The target was a LysR family transcriptional regulator from Faecalitalea cylindroides.

Target sequence: MDIDRCRALIYAIDTGSLFAAAGKLNITTSGISKMMSTFEHDIGLKLLYRNRGGVISTKKCLDILPSIRQLVEQNEMCDK

Starting antibody Fv, numbered sequentially along each chain: VH: EVQLQQSGPELVKPGASVKISCKASGYAVEYLIINWMKQSPEKSLEWIGEIYMRNGETTDNQKFKAKATLTVDKSSSTAYMQLKSLTSEDSAVYYCARRNLFYWGQGTSVTVSS VL: DIVLTQSPASLAVSLGQRATISCRASESVLLDDYDALQWYQQKPGQPPKVLIYAAEVLFSGVPARFSGSGSGTDFSLNIHPVEEDDIAMYFCQQGKKLPYTFGGGTKLEIK

In silico complex, binder last:
Amino acid sequence: MDIDRCRALIYAIDTGSLFAAAGKLNITTSGISKMMSTFEHDIGLKLLYRNRGGVISTKKCLDILPSIRQLVEQNEMCDK
Amino acid sequence: EVQLQQSGPELVKPGASVKISCKASGYAVEYLIINWMKQSPEKSLEWIGEIYMRNGETTDNQKFKAKATLTVDKSSSTAYMQLKSLTSEDSAVYYCARRNLFYWGQGTSVTVSS
Amino acid sequence: DIVLTQSPASLAVSLGQRATISCRASESVLLDDYDALQWYQQKPGQPPKVLIYAAEVLFSGVPARFSGSGSGTDFSLNIHPVEEDDIAMYFCQQGKKLPYTFGGGTKLEIK
């Protein structure tokens, strides 16, 4: 599980915007869009619906999101 | 989290204009698309249009194109809706909302009195 | 425009029982890979509060006694068990096509 992809997913969900998440991570919008698509492909789960208002979480994403948040939190503690 | 704070109630005369504000606060507000809705007494909600905070681009419901004008002030992160040539049919509560209509302002009551 | 027709217009349910509200769309609200159909609760003097999005996904902080189902053109909101706090107006909204449109609403009362 790539920690950078987990972090990007959290930002996208919390803001509702891939553009906002890209800005927070200092990467391009096309970069974060591809990162999310490859993440979904690699784990075999649809995580985000995209629409006119931005992004929203799938039900599957909501099921795993607590574990993803915990993983990112643990990683940040270890980096200290 | 982004919060939406609307301007207060308006009591206006027929034929006048009114300008309602919707101030966005929080992170990444420039990427917001602000939607406007009208809720008349005993009627369903109606979508008026949307405006992108970043560049002021709008998409309007044709039903409201002659009635409502949407603008933004980027420096204050505030969206505006101006209603013109007011009649009693314009008396309603007006809402702004964002993020697929998941988050709504508190509403602004407009009363047009004869 | 996509017309959303709710039924019933008003519903009285005993505490602890099930309330079912229907929303029928004049055309499919399927947007790529999900149904762009939301359910809202509104109490007097308050803005609408989203309960369900994508037809079936429970919004954060909403009690699990609310659930949504359906696809394409036919959708339902279920409340079970019904509690006093559920006295409100309920309406559906489609987010597939502009202009976004709303159902006419259903008033839920406790009998």

All structures and outcomes here were model predictions, untested by experiment.

The first trial concerned glutamate in place of heavy Tyr27, with asparagine, phenylalanine and serine in place of light Asp33, Tyr34 and Val57. Predicted binding suffered greatly. No reliable complex emerged, but the mutations removed the charge that paired with target Lys46 and the hydroxyl that probably bonded to target Asn51.

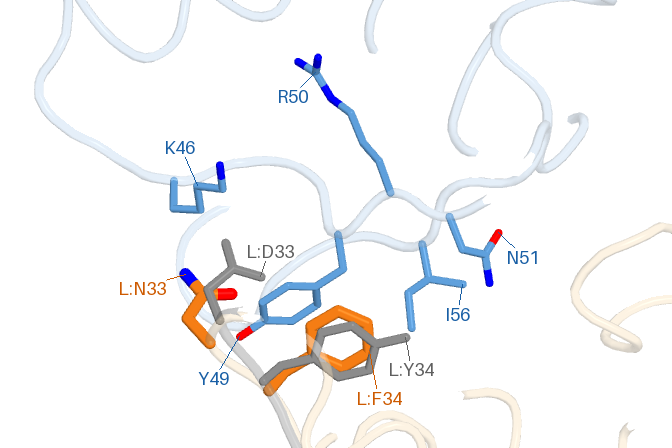
Light Tyr34 to phenylalanine and Asp33 to asparagine near target Lys46, Tyr49 and Asn51, with old side chains gray, new ones orange and target residues blue. These views use one predicted model apiece and draw its polar contacts as dashes; the description keeps to bonds found in a majority of the models.

With tyrosine in place of heavy Asn100 and glutamate in place of light Val57, the target was predicted to find a far looser partner. The model could not place it confidently. Asn100, in CDR-H3, had hydrogen-bonded to target Asn51 and lain against Gly53, where a bulky ring may not have fitted.

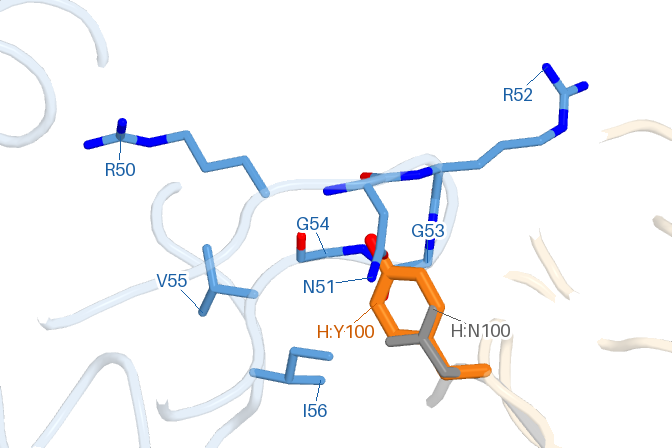
Heavy Asn100 to tyrosine, overlaid on the earlier pose, near target Asn51 and Gly53.

Introducing aspartate, serine and glycine in place of heavy Tyr52, Arg99 and Asn100, with phenylalanine in place of light Leu98, sharply lowered predicted binding. The pose became uncertain. Arg99 had bonded to the target backbone at Ile13 and Asp14, and shortening both it and Asn100 plausibly left CDR-H3 with little grip.

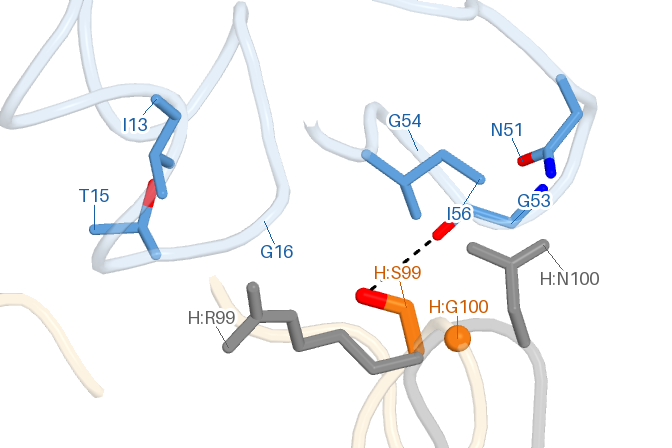
Heavy Arg99 to serine and Asn100 to glycine near target Ile13, Thr15 and Asn51.

Relative to the incumbent, still the starting design, tryptophan in place of both heavy Arg99 and light Tyr53 made a much poorer predicted binder. No dependable pose resulted. Both original residues had hydrogen-bonded to target backbone, the framework tyrosine at Ser57, and rigid indoles may have been unable to reproduce that geometry.

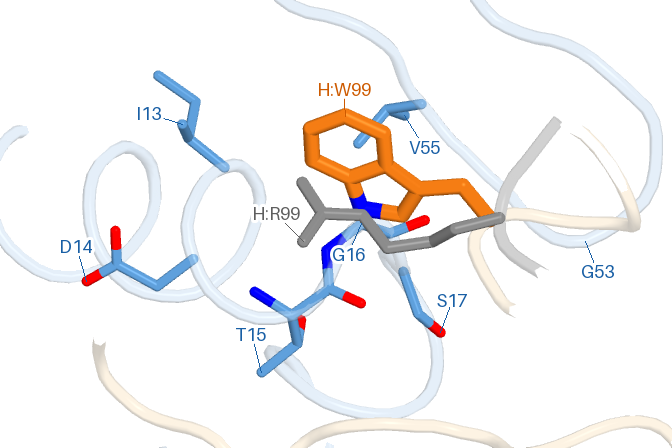
Heavy Arg99 to tryptophan near target Ile13, Asp14, Thr15 and Gly16.

Next came histidine in place of heavy Arg99 and valine in place of light Leu98. The pair helped predicted binding and became the incumbent. Histidine gave up arginine's bonds but found the backbone of target Val55 and still touched Gly16, so a compact polar ring apparently could serve here. Valine packed against target Arg52 as leucine had, and heavy Ile33 gained contact with target Gly53.

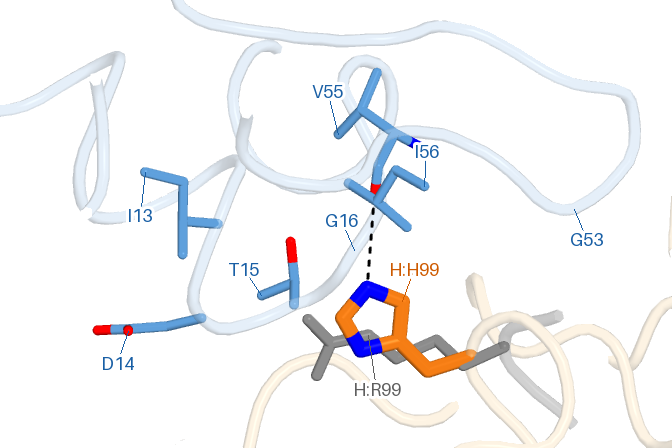
Heavy Arg99 to histidine near target Gly16 and Val55.

When lysine in place of light Asp32 and isoleucine in place of light Val57 were engineered in, the modelled partnership tightened, and both were kept. Valine had touched target Lys59, whereas isoleucine, one carbon larger, also reached Thr58. That added packing was a plausible cause, although the charge reversal at light 32, which made no lasting contact before or after, could also have contributed.

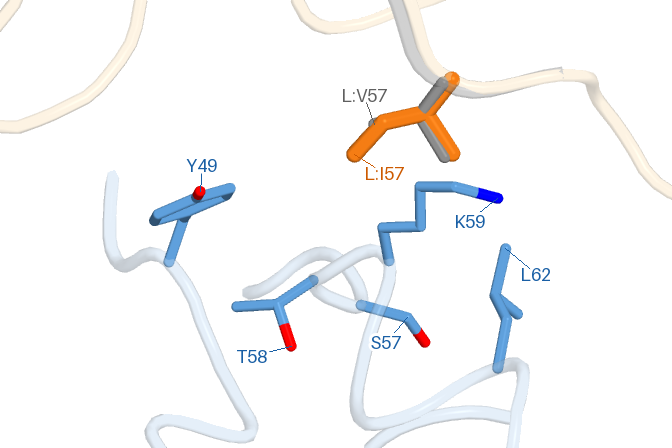
Light Val57 to isoleucine near target Thr58 and Lys59.

Introducing phenylalanine, asparagine, serine and glutamine in place of heavy Tyr27, Tyr52, Arg98 and Asn100 raised predicted binding, and all four were carried forward. Phe27 added target Tyr11 to its packing against Thr15 and Lys24. Gln100 preserved the amide's hydrogen bond to target Asn51 but left Ile56, while heavy 52 and 98 lost only marginal contacts. Elsewhere, heavy Ala28 settled against target Lys24, heavy Glu30 formed a salt bridge with that lysine, and heavy His99 moved its backbone bond from target Val55 to Asp14. No single mutation could be credited.

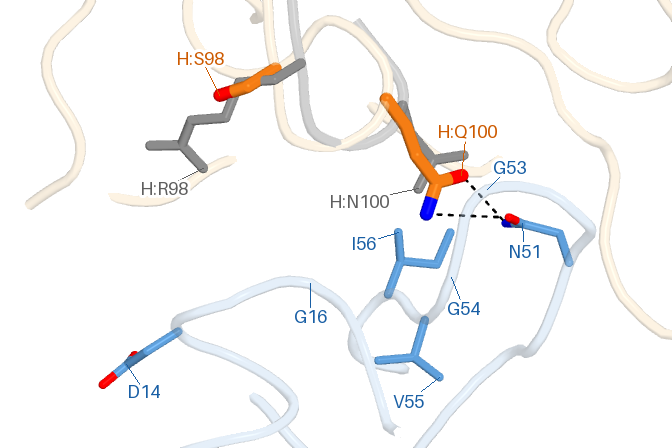
Heavy Asn100 to glutamine and Arg98 to serine near target Asp14, Asn51 and Gly53.

Compared with this incumbent, alanine in place of heavy Arg54, with glutamate, histidine and glutamine in place of light Asp33, Tyr34 and Ala54, gave a far poorer predicted binder. Its position was unresolved. Arg54 had rested on target Phe19, and Tyr34 had covered target Tyr49 and Ile56 while bonding to Asn51, so the smaller replacements may have weakened two patches at once.

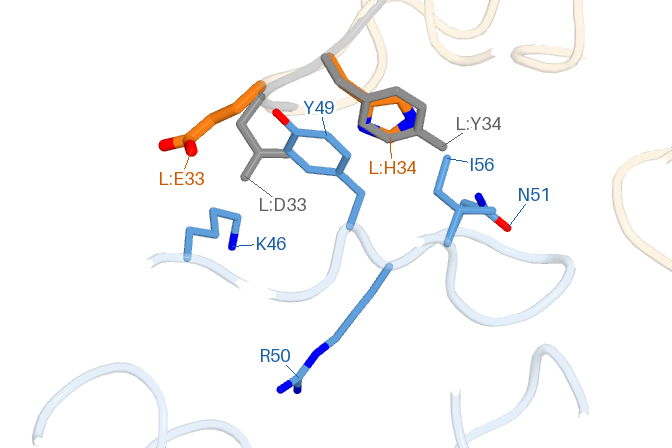
Light Tyr34 to histidine and Asp33 to glutamate, overlaid on the earlier pose, near target Lys46, Tyr49 and Asn51.

The next trial examined arginine in place of heavy Tyr31 and phenylalanine in place of light Leu31. They hurt predicted binding. Tyrosine had spread across target Phe19, Ala20, Gly23 and Lys24. Arginine gained a bond to the Phe19 backbone but left Lys24, which also lost its salt bridge to heavy Glu30, perhaps because of the new positive charge nearby. Light Phe31 simply retained contact with target Asn51.

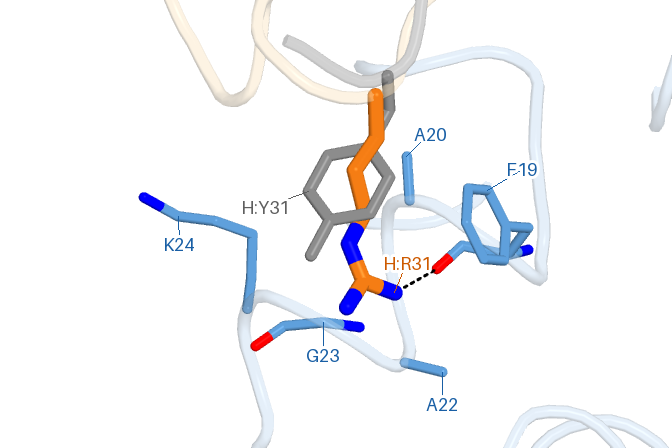
Heavy Tyr31 to arginine near target Phe19, Ala20, Gly23 and Lys24.

Given histidine in place of heavy Tyr31 and methionine in place of heavy Phe102, the antibody became a much looser partner in the model. The smaller ring reached only target Phe19 and Ala20, and methionine merely grazed target Ile56, on which phenylalanine had packed. Heavy Glu30 again lost its salt bridge, and light Val98 left target Arg52. Broad aromatic faces seemed to suit these surfaces better.

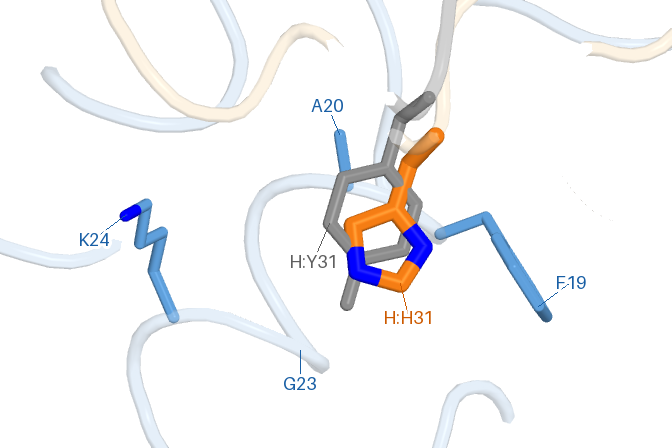
Heavy Tyr31 to histidine near target Phe19, Ala20, Gly23 and Lys24.

Introducing isoleucine and glutamine in place of heavy Phe27 and His99, with arginine in place of both light Tyr34 and Tyr100, greatly lowered predicted binding. No convincing complex formed. Four contacting rings had gone, and light Tyr100's hydrogen-bond partner, target Arg52, would probably have repelled another arginine.

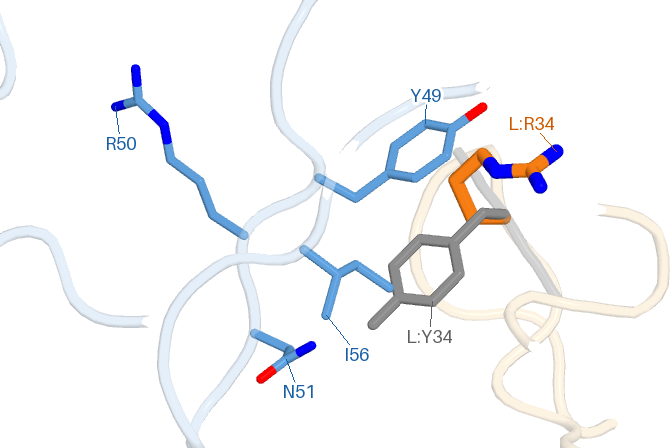
Light Tyr34 to arginine, overlaid on the earlier pose, near target Tyr49, Asn51 and Ile56.

Against the incumbent, aspartate in place of heavy Glu50, with threonine, glycine and aspartate in place of light Asp33, Tyr34 and Tyr100, yielded a much weaker predicted binder. Its pose could not be trusted. Glu50 had formed a salt bridge with target Arg52 that a shorter acid might not span, while the CDR-L1 mutations removed the charge facing target Lys46 and the ring covering Tyr49.

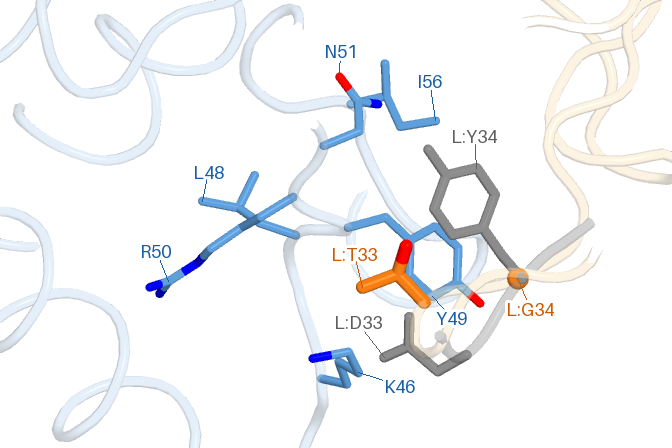
Light Asp33 to threonine and Tyr34 to glycine, overlaid on the earlier pose, near target Lys46, Tyr49 and Ile56.

Another trial took up tyrosine in place of both heavy Phe102 and light Leu58. Predicted binding declined. The contacts did not explain why: heavy 102 still packed on target Ile56, light 58 still only brushed target Leu62, and some packing was even gained elsewhere.

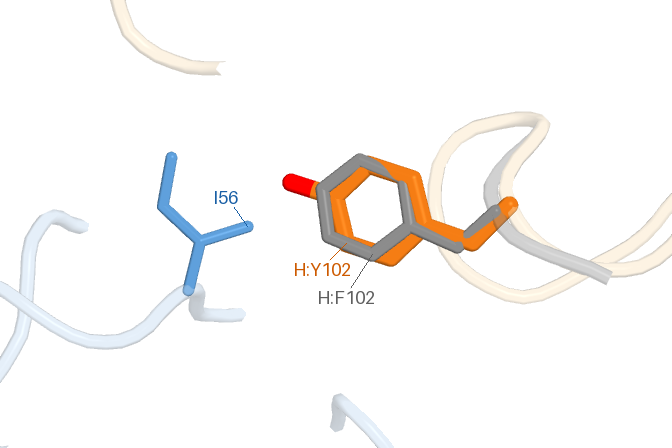
Heavy Phe102 to tyrosine beside target Ile56.

Once aspartate in place of light Lys32 and tryptophan in place of light Ala54 were built in, the target was expected to find a far looser partner. The model settled on no clear pose. Aspartate had been tolerated in earlier designs, so suspicion fell mainly on tryptophan, which may have been too large for alanine's site beside target Tyr49.

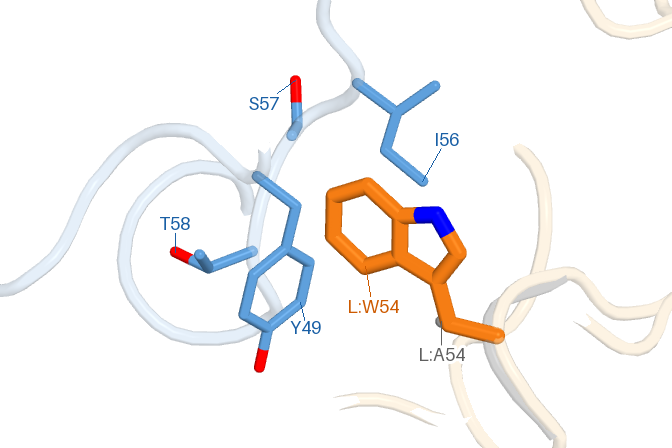
Light Ala54 to tryptophan, overlaid on the earlier pose, near target Tyr49 and Ile56.

Introducing methionine in place of heavy Phe27 and valine in place of light Asp33 reduced predicted binding. Methionine touched target Asp14 and Thr15 but abandoned Tyr11 and Lys24, and heavy Glu30 lost its pairing with that lysine. Valine still packed on target Tyr49 but could not pair with Lys46. The loss of two salt bridges offered a likely explanation.

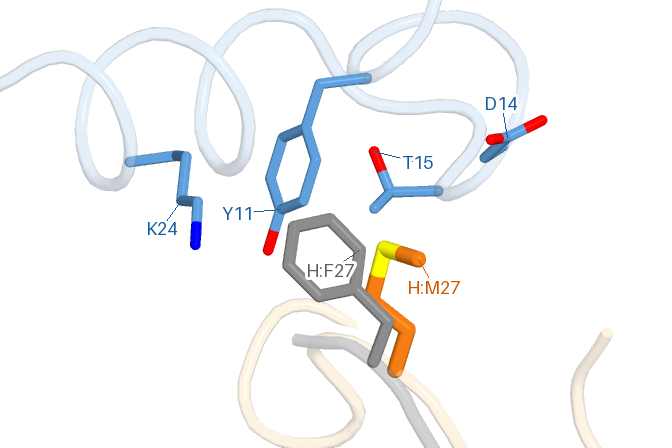
Heavy Phe27 to methionine near target Tyr11, Asp14, Thr15 and Lys24.

Relative to the incumbent, methionine in place of heavy Ala28 and glutamate in place of light Asp33 made a poorer predicted binder. Glutamate kept the salt bridge to target Lys46, and methionine extended alanine's packing from target Lys24 to Thr15 and Ala20. Yet heavy Glu30's salt bridge vanished, suggesting that the extra packing did not compensate for it.

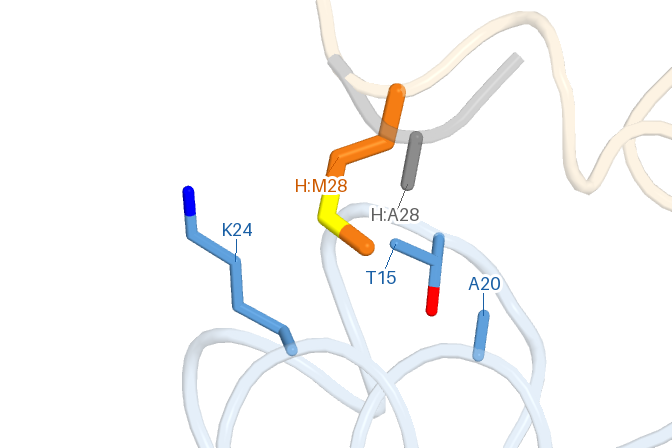
Heavy Ala28 to methionine near target Thr15, Ala20 and Lys24.

A further trial combined isoleucine in place of heavy His99 with tryptophan, lysine and alanine in place of light Tyr34, Ile57 and Leu58. Predicted binding suffered badly. No credible pose remained to inspect, but isoleucine's side chain could not hydrogen-bond to the target backbone, tryptophan may have crowded target Tyr49, and lysine brought a like charge toward target Lys59.

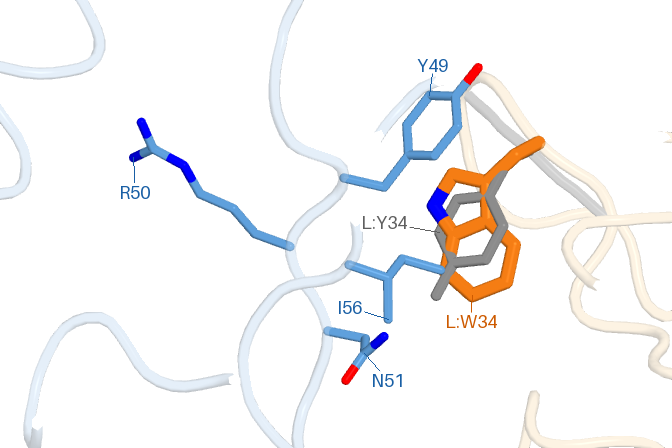
Light Tyr34 to tryptophan, overlaid on the earlier pose, near target Tyr49, Asn51 and Ile56.

The best design was the one from the seventh trial, with heavy Phe27, Asn52, Ser98, His99 and Gln100 and light Lys32, Ile57 and Val98. Its interface was modelled confidently, and it was predicted to bind far better than the starting antibody.

Final sequence: VH: EVQLQQSGPELVKPGASVKISCKASGFAVEYLIINWMKQSPEKSLEWIGEINMRNGETTDNQKFKAKATLTVDKSSSTAYMQLKSLTSEDSAVYYCASHQLFYWGQGTSVTVSS VL: DIVLTQSPASLAVSLGQRATISCRASESVLLKDYDALQWYQQKPGQPPKVLIYAAEILFSGVPARFSGSGSGTDFSLNIHPVEEDDIAMYFCQQGKKVPYTFGGGTKLEIK

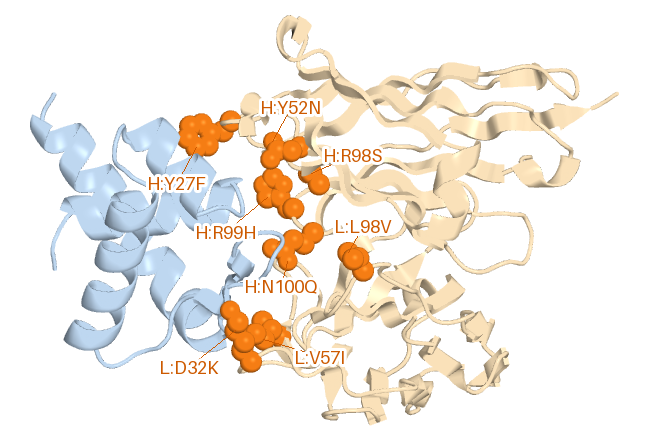
The final complex, with the target pale blue, the binder pale orange and side chains that differ from the start as orange spheres.

The predictions favored aromatic rings over the target's helical surface, with heavy Phe27 against Tyr11, Thr15 and Lys24 and heavy Tyr31 across Phe19 to Lys24. Light Tyr34, light Tyr53 and heavy Phe102 gathered around target Ile56, with Tyr34 also covering target Tyr49. Three acids, heavy Glu30, heavy Glu50 and light Asp33, met target Lys24, Arg52 and Lys46, respectively. In CDR-H3, the favored designs had histidine at heavy 99 to bond with target backbone and an amide at heavy 100 for target Asn51, while modest aliphatic side chains suited light 57 and 98.

The predictions disfavored replacing light Tyr34, enlarging light Ala54, placing a charge at light 57, and disturbing CDR-H1 so that heavy Glu30 lost target Lys24. Because every trial combined mutations, these preferences remained inferences about individual positions.